# Fitting a nanobody to an archaeal DUF1937 protein

Our target is an archaeal protein of the DUF1937 family. Its binding site is mostly helical, a hydrophobic patch bordered by charged residues. Every structure and binding effect we discuss is computed, not measured.

Here is the target: MTTYADKLITEDILDRMEKKWPTIAGQSKSKKSKSKIEYLAIPYMHENKFIMEFRAMVSDVISADLMKQGRLIYAPISACHHIAVKYGLPRDWEFWAAMDEEFIKACGKVLVITLKGWKESTGVTAEIKLAKKYGIPIEYIDPEPYIKL

And here is our starting nanobody: EVQLVESGGGLVQPGGSLRLSCAASGRTSGISLMAWFRQAPGQEREFVAGINLILGDELYADSVRGRFTNSRDNSKNTLYLQMNSLRAEDTAVYYCAAIRAPVESIDEPGEILFYWGQGTLVTVSS

Structure prediction before any mutation:
């Protein structure tokens, strides 16, 4: 999302013209809003395939809980994990990046599930960078209330 | 609660076979993942084989692929591990594990629970 602040890349002349005609303060108040869809990012890839199944299940459970609250969730791991396992698709970020980037560009928020390993996750790290690149706000969600180990 | 009871371990010669059983009892609705782990003396517990009971996907560690096979009997809530072509390095205590996802109207939302069995010893020796 481009903000009014991003216009500072224009030349100094345009800035001076804006000062001559003060924009309506908070005309940004009639700003376009992003989609209400929230993109759920969770660490997924692991050398142990059972951990990947567990992580996909955590994605499912958290997504379902948020959906019951009326939130509009897109969870790429929940959407694609079974397909990738059953039909032998790659499960790394490099294979899925183009599709997931398009969803992040279109969403209104990225939810980062801070499940153990999330800081080291290539996918989560990339999703955070993309959210920042496109000006998408990030909310961090603690998965511990959902898990009894 | 869920109880897991393993059986079928024993002494077997290299190249032999064993079939392990894991019987689940108690509050078994919501069990969505079941797996076998093993622990050899002085080593950490490692994943062996598993199954996603909702999606049907079967999972195997590379060291056992082609030699071990999951199967199940849903009428008895029992997971089996058929172990063929056993090797000395397969010697370990084998543990059954289950992960239970919350069941609507029975459990609190969003609560995932882990359960472990007591283990069954498999010894592969000449």
């Amino acid at each position: 999302m481009t903000t009014y602040a991003d216009k500072l890349i224009t030349e100094d002349i345009l800035d001076r013209m804006e000062k001559k005609w003060p924009t309506i303060a908070g005309q940004s108040k009639s700003k376009k809003s992003k989609s209400k869809i929230e993109y759920l990012a969770i660490p997924y890839m692991h050398e142990n395939k059972f951990i990947m199944e567990f992580r996909a299940m955590v994605s499912d459970v958290i997504s379902a809980d948020l959906m019951k609250q009326g939130r509009l969730i897109y969870a790429p791991i929940s959407a694609c994990h079974h397909i990738a396992v059953k039909y032998g698709l790659p499960r790394d970020w490099e294979f899925w990046a183009a599709m997931d980037e398009e969803f992040i560009k279109a969403c209104g928020k990225v939810l980062v599930i801070t499940l153990k390993g999330w800081k080291e996750s290539t996918g989560v790290t990339a999703e955070i960078k993309l959210a920042k690149k496109y000006g998408i706000p990030i909310e961090y969600i603690d998965p511990e209330p959902y898990i009894k180990l | 609660e869920v109880q897991l009871v393993e059986s079928g371990g024993g002494l077997v010669q290299p190249g032999g076979s064993l079939r392990l059983s894991c019987a689940a009892s108690g509050r078994t609705s919501g069990i969505s993942l079941m797996a076998w782990f093993r622990q050899a003396p002085g080593q950490e517990r490692e994943f062996v084989a598993g199954i996603n009971l909702i999606l049907g996907d079967e999972l195997y560690a590379d060291s056992v692929r082609g030699r071990f096979t999951n199967s199940r009997d849903n009428s008895k809530n029992t997971l089996y591990l058929q172990m063929n072509s056993l090797r000395a390095e397969d010697t370990a205590v084998y543990y059954c594990a289950a992960i239970r996802a919350p069941v609507e109207s029975i459990d609190e939302p969003g609560e995932i629970l882990f359960y472990w069995g007591q283990g069954t010893l498999v010894t592969v020796s000449s």

We number each chain sequentially, without antibody conventions. Binder Leu33, Ala35, Leu59 and Ile99 gather around target Phe50, while binder Asn52 hydrogen-bonds to target Glu53. In the binder's CDR3 loop, Ile112 lies against target Met57, Val58 and Val61, and its backbone pairs with target Tyr146 and Lys148. Each candidate is built from, and compared with, the best design so far.

## Candidate 1

We try M34E/A35Q/E104Q/I112Y, and predicted binding drops sharply. No reliable pose emerges, so we can only infer why. Glutamine cannot keep binder Glu104's salt bridge to target Lys68, and larger side chains at 35 and 112 may crowd the hydrophobic patch. We keep the starting design.

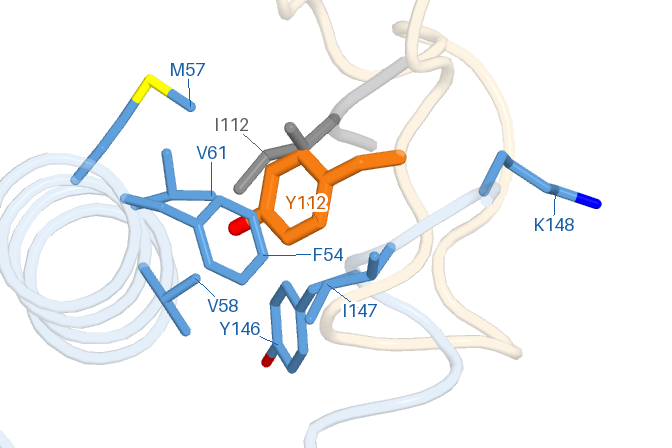
I112Y is overlaid on the earlier pose near target Met57, Val58 and Val61, with the old side chain gray, the new orange and target residues blue. In every panel, a dashed line is a polar contact in that particular model; a bond that most other predictions lack is treated as absent in the text.

## Candidate 2

If the binder acquires L33V/L55M, the complex is predicted to be less stable. In CDR1, the shorter Val33 still reaches target Phe50 but loses Glu53 and Met57, while binder Met55 keeps the contact with target His82. Lost reach seems the likelier cause, and we take neither mutation.

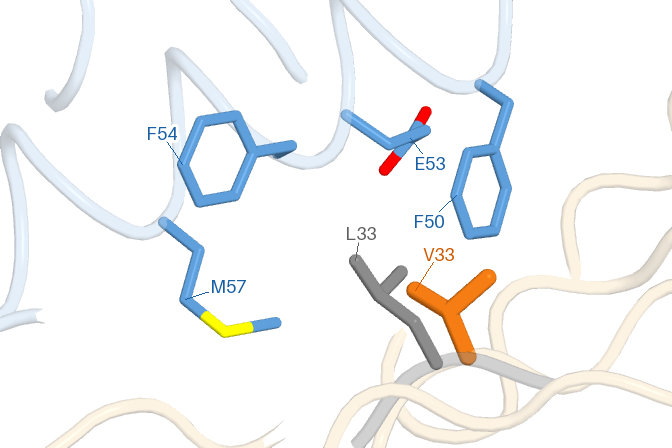
L33V appears with target Phe50, Glu53, Phe54 and Met57.

## Candidate 3

G110P seems strongly favorable to predicted binding. The CDR3 glycine only grazes target Val61 and Tyr146, whereas proline rests against Asp65 and Tyr146. Its ring adds surface and probably stiffens the loop, lowering the cost of binding. We carry it forward.

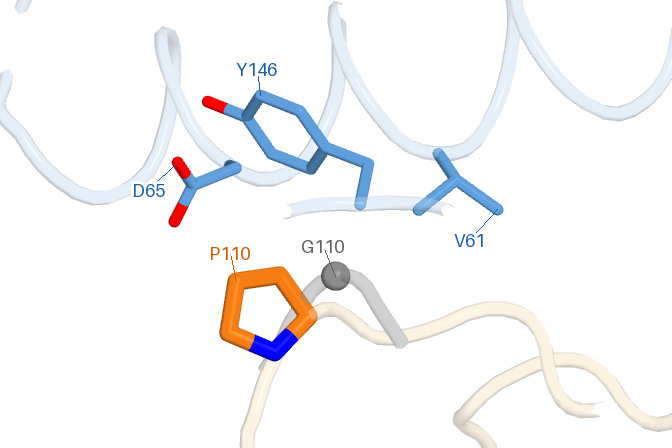
G110P appears with target Val61, Asp65 and Tyr146.

## Candidate 4

Carrying I51V/I99L/A101Y/P110R, the modelled complex appears less stable. Binder Tyr101 gains a hydrogen bond to target Asp60, and Leu99 reaches target Phe54. But Arg110 gives up the proline's contacts and brings positive charge near target Lys68, which may outweigh those gains. We set these aside.

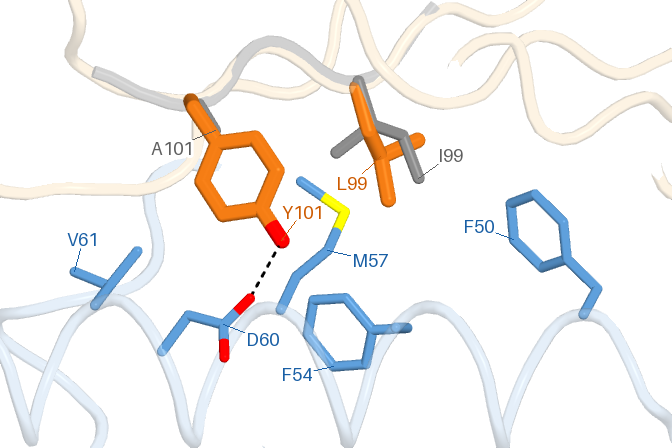
I99L/A101Y appears near target Phe54, Met57 and Asp60, with the old binder overlaid on the new pose.

## Candidate 5

We try N52D/I99N, and predicted binding falls steeply, with no dependable pose. Aspartate would put negative charge beside target Glu53, and asparagine a polar group against target Phe50 and Met57. Either could be costly, and neither stays.

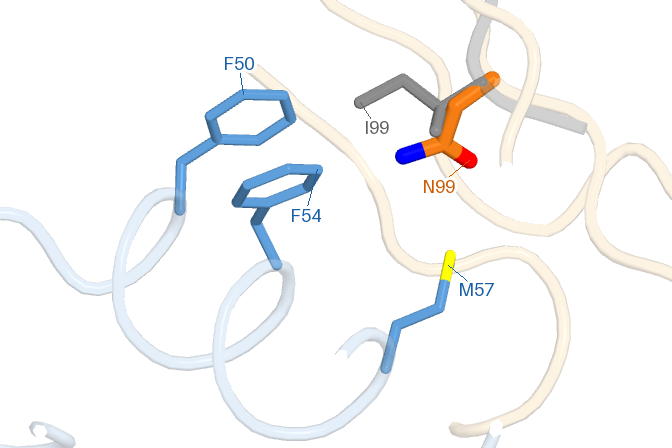
I99N appears with target Phe50, Phe54 and Met57.

## Candidate 6

Give the binder I99Y, and the complex is expected to be less stable. In CDR3, tyrosine keeps target Phe50 and Met57 and adds Phe54, but binder Phe114 loses its own contact with Phe54. Perhaps the two binder rings compete for space. We leave the design unchanged.

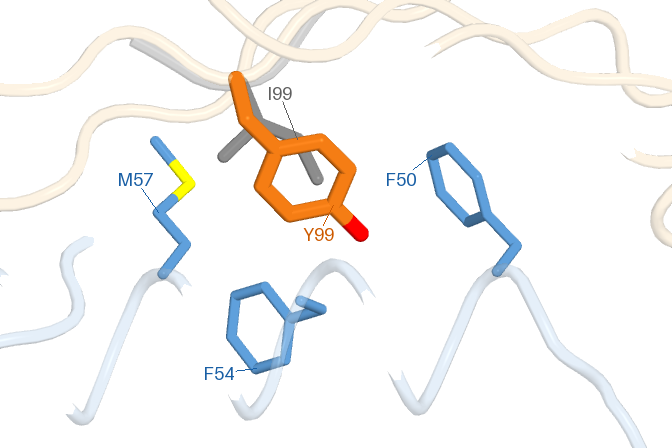
I99Y appears with target Phe50, Phe54 and Met57.

## Candidate 7

D57T/I106P/F114Q looks favorable to predicted binding. In CDR2, Thr57 still touches target Val85 while removing a negative charge near target Glu53. Binder Pro106 makes a backbone hydrogen bond to target Lys68. These changes may offset the loss at 114, where glutamine gives up phenylalanine's close contacts with target Phe54, Lys148 and Leu149. All three go forward.

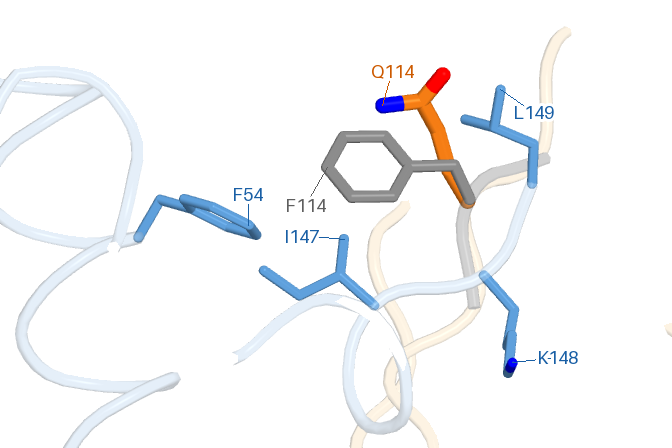
F114Q appears with target Phe54, Lys148 and Leu149.

## Candidate 8

With I99Y/E111I, the modelled complex appears more stable. Binder Tyr99 spans target Phe50, Phe54 and Met57, and Ile111 extends its position's reach from target Lys148 to Tyr146 and Ile147. Why does tyrosine fare differently now? Losing binder Phe114 may have made room, or Ile111 may supply the gain. We keep both.

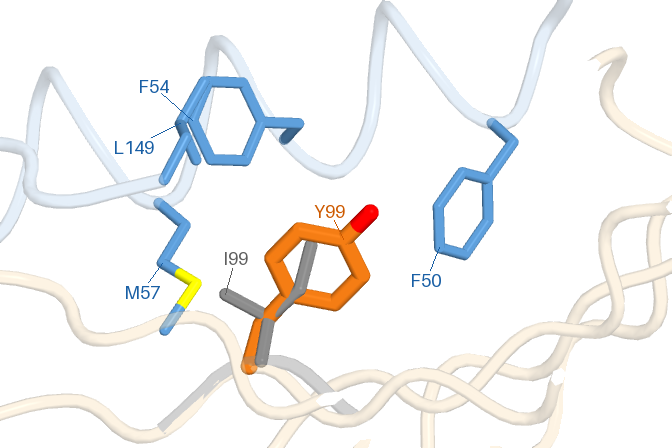
I99Y appears with target Phe50, Phe54, Met57 and Leu149.

## Candidate 9

We try S32G/E58T/E108S/L113I, and predicted binding rises. Binder Ser108 and Ser105 now form backbone hydrogen bonds to target Lys68, although Ile113 eases away from target Lys148. Positions 32 and 58 hardly engage the target. CDR3 may be settling differently, but we cannot credit any single mutation. We adopt the set.

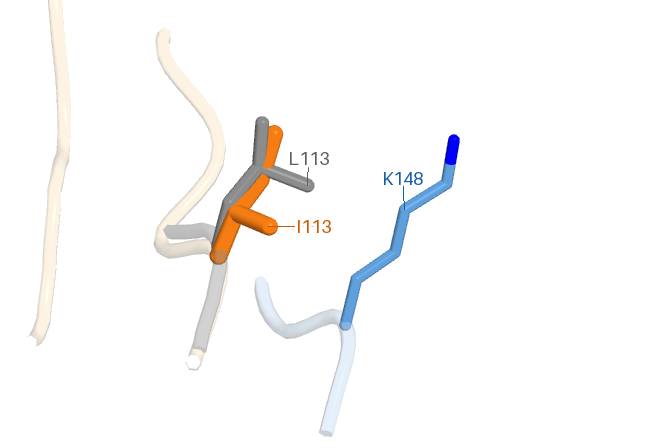
L113I appears beside target Lys148.

## Candidate 10

If the binder takes N52L/L55M/S108R, the complex is predicted to be much less stable. Leucine cannot make binder Asn52's hydrogen bond to target Glu53, and Met55 shifts from target His82 to Lys86. Binder Arg108 retains the backbone bond to target Lys68, so suspicion falls on CDR2. We discard these.

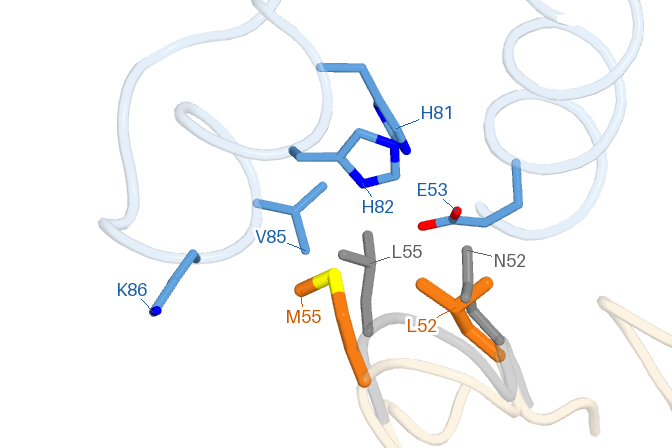
N52L/L55M appears with target Glu53, His82, Val85 and Lys86.

## Candidate 11

L59F seems inconsequential for predicted binding. In CDR2, phenylalanine meets target Lys49, Phe50 and Glu53 just as leucine does, while binder Thr57 loses target Val85. The larger ring finds no new partner, and Leu59 stays.

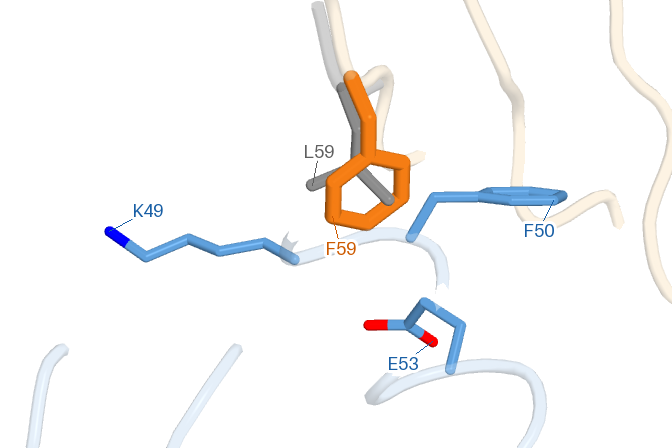
L59F appears with target Lys49, Phe50 and Glu53.

## Candidate 12

Carrying G32E/G50S/N52P/I113P, the modelled complex appears far less stable, and its pose is uncertain. Pro52 removes the amide that bonds to target Glu53, and either proline could distort its loop. Proline's effect presumably depends on the local backbone shape. We keep none.

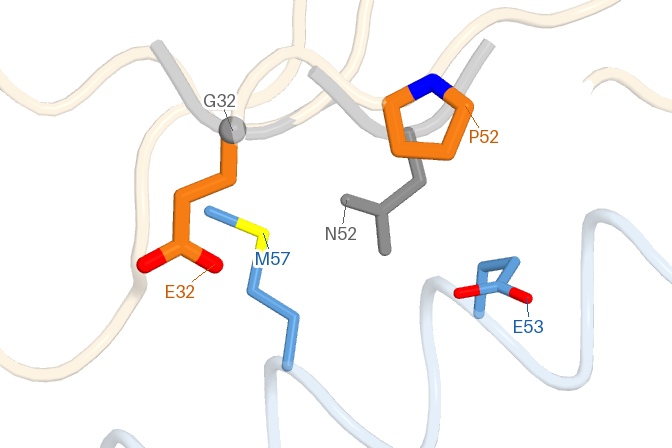
G32E/N52P is overlaid on the earlier pose near target Glu53 and Met57.

## Candidate 13

We try L33V/I51T/N52Y, and predicted binding plunges. We have no trustworthy pose, but shortening binder Leu33 and replacing Asn52 with a bulky ring could both disturb the fit around target Glu53. The best design so far stands.

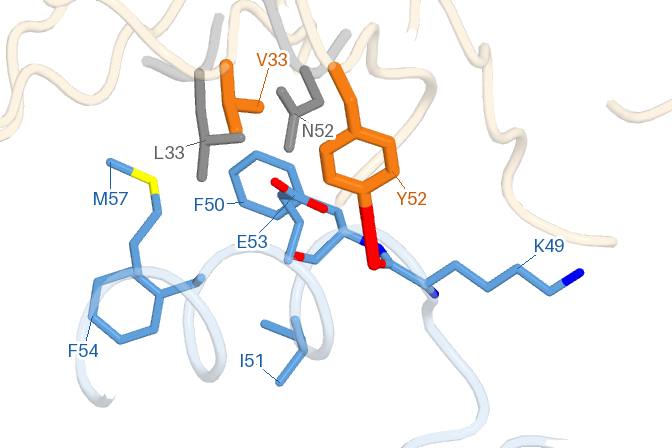
L33V/N52Y appears with target Phe50, Glu53, Phe54 and Met57.

## Candidate 14

Give the binder Y99L/S105G, and the complex is expected to be less stable. Gly105 keeps the bond to target Lys68, which needs only backbone. Leu99 loses target Phe50, making it the likelier cause. We pass on both.

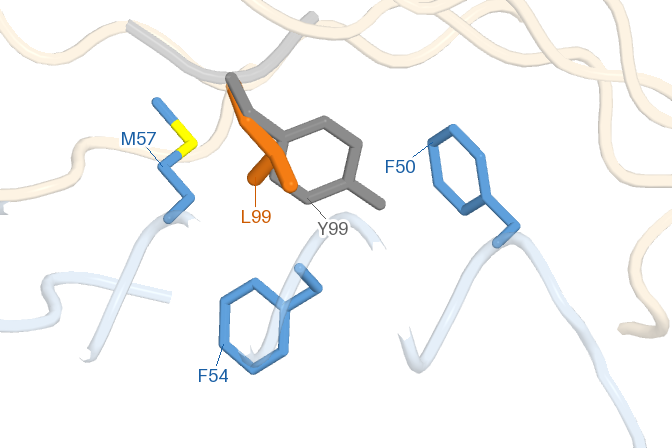
Y99L appears with target Phe50, Phe54 and Met57.

## Candidate 15

A35V/Q114H looks strongly unfavorable to predicted binding. Binder His114 preserves the contacts with target Lys148 and Leu149, and Val35 still meets target Phe50. However, binder Leu33 loses target Phe54 and Met57, while binder Asp62 gains a salt bridge to target Lys49. Valine's bulk may shift the binder, though the contacts don't explain so large a drop. Neither mutation stays.

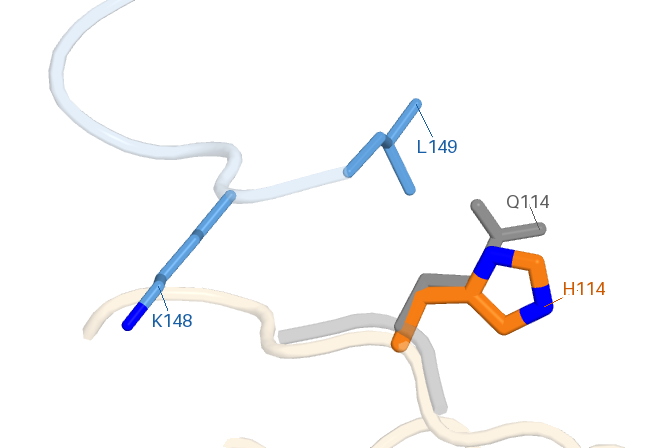
Q114H appears with target Lys148 and Leu149.

## Candidate 16

With Y99L alone, the modelled complex appears less stable. Leu99 again misses target Phe50, and binder Leu33 loses target Phe54. Here we can assign the loss to one position, where tyrosine's ring probably covers the patch more fully. Tyr99 stays.

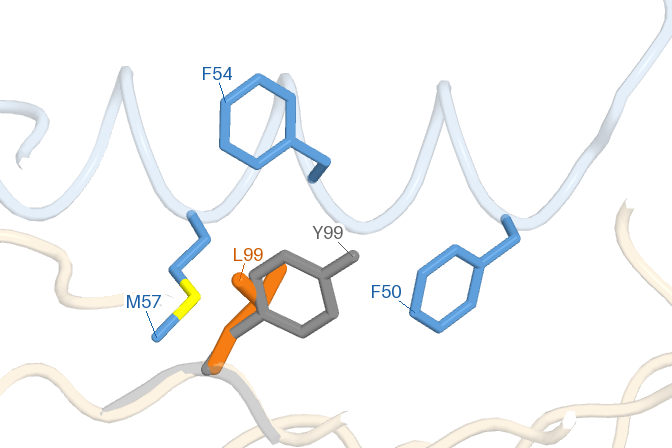
Y99L is shown beside target Phe50, Phe54 and Met57.

## Candidate 17

We try T57N/R100N/S105R/P106M, and predicted binding holds steady. Binder Asn57 adds a hydrogen bond to target Glu53, but Arg105 loses the bond to target Lys68, and Tyr99 loses target Met57. Gains and losses may cancel, so the design is unchanged.

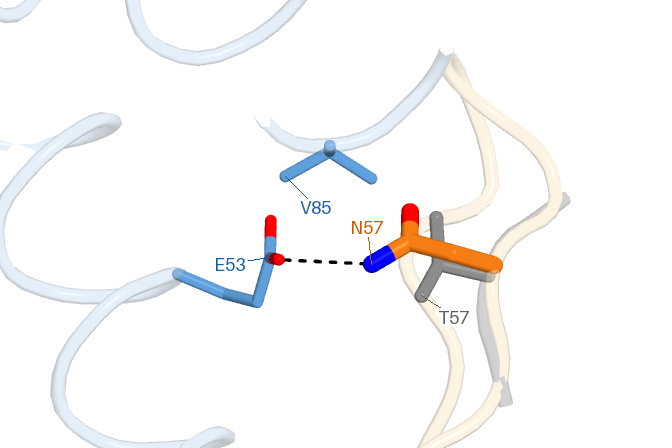
T57N appears with target Glu53 and Val85.

## Candidate 18

If the binder acquires I51A/N52L/T57H/L59R, the complex is predicted to be far less stable. No convincing pose results. Leu52 cannot replace the side-chain bond to target Glu53, and Arg59 would bring positive charge toward target Lys49. Both are plausible causes, and we drop the set.

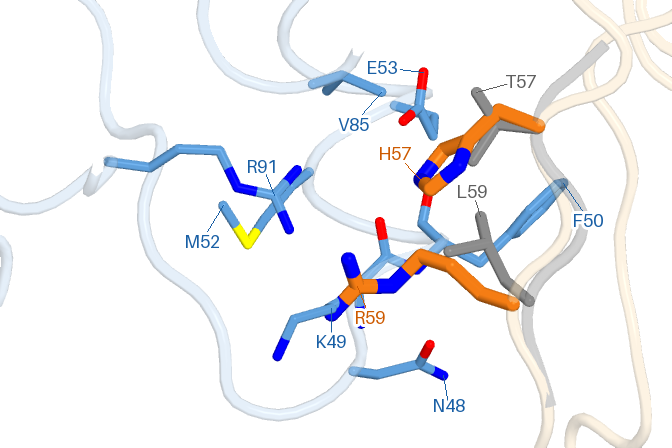
T57H/L59R is overlaid on the earlier pose near target Lys49, Phe50, Glu53 and Val85.

## What this target wants

Our best design is candidate 9, with far better predicted binding than the start. It carries S32G/D57T/E58T/I99Y/I106P/E108S/G110P/E111I/L113I/F114Q.

Here is its sequence: EVQLVESGGGLVQPGGSLRLSCAASGRTSGIGLMAWFRQAPGQEREFVAGINLILGTTLYADSVRGRFTNSRDNSKNTLYLQMNSLRAEDTAVYYCAAYRAPVESPDSPPIIIQYWGQGTLVTVSS

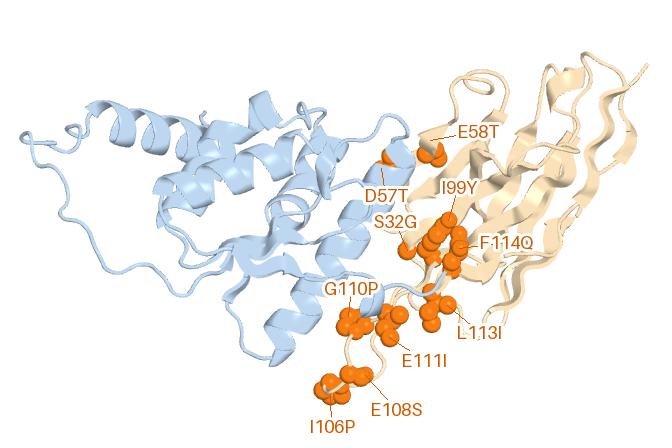
The whole final complex shows the target pale blue, the binder pale orange and side chains that differ from the start as orange spheres.

The predictions favor hydrophobic cover over target Phe50, Phe54, Met57 and Val61. The binder supplies it with a long Leu33, a small Ala35, leucine or phenylalanine at 59, and Ile112. At 99, tyrosine beats leucine in the final setting, but it trails isoleucine in an earlier design containing Phe114.

Along CDR3, the clearest predicted gain is proline at 110. Beside it, Ile111 lies along target Tyr146 to Lys148, and backbone hydrogen bonds hold the loop to that stretch and to target Lys68. In CDR2, the predictions favor a neutral residue at 57 and asparagine at 52, facing target Glu53. Every candidate replacing Asn52 fares far worse, although none changes it alone.

Finally, the predictions suggest avoiding negative charge near target Glu53, positive charge near target Lys49 or Lys68, and extra bulk at binder position 35. Those warnings come from combined mutations, so we hold them as inferences.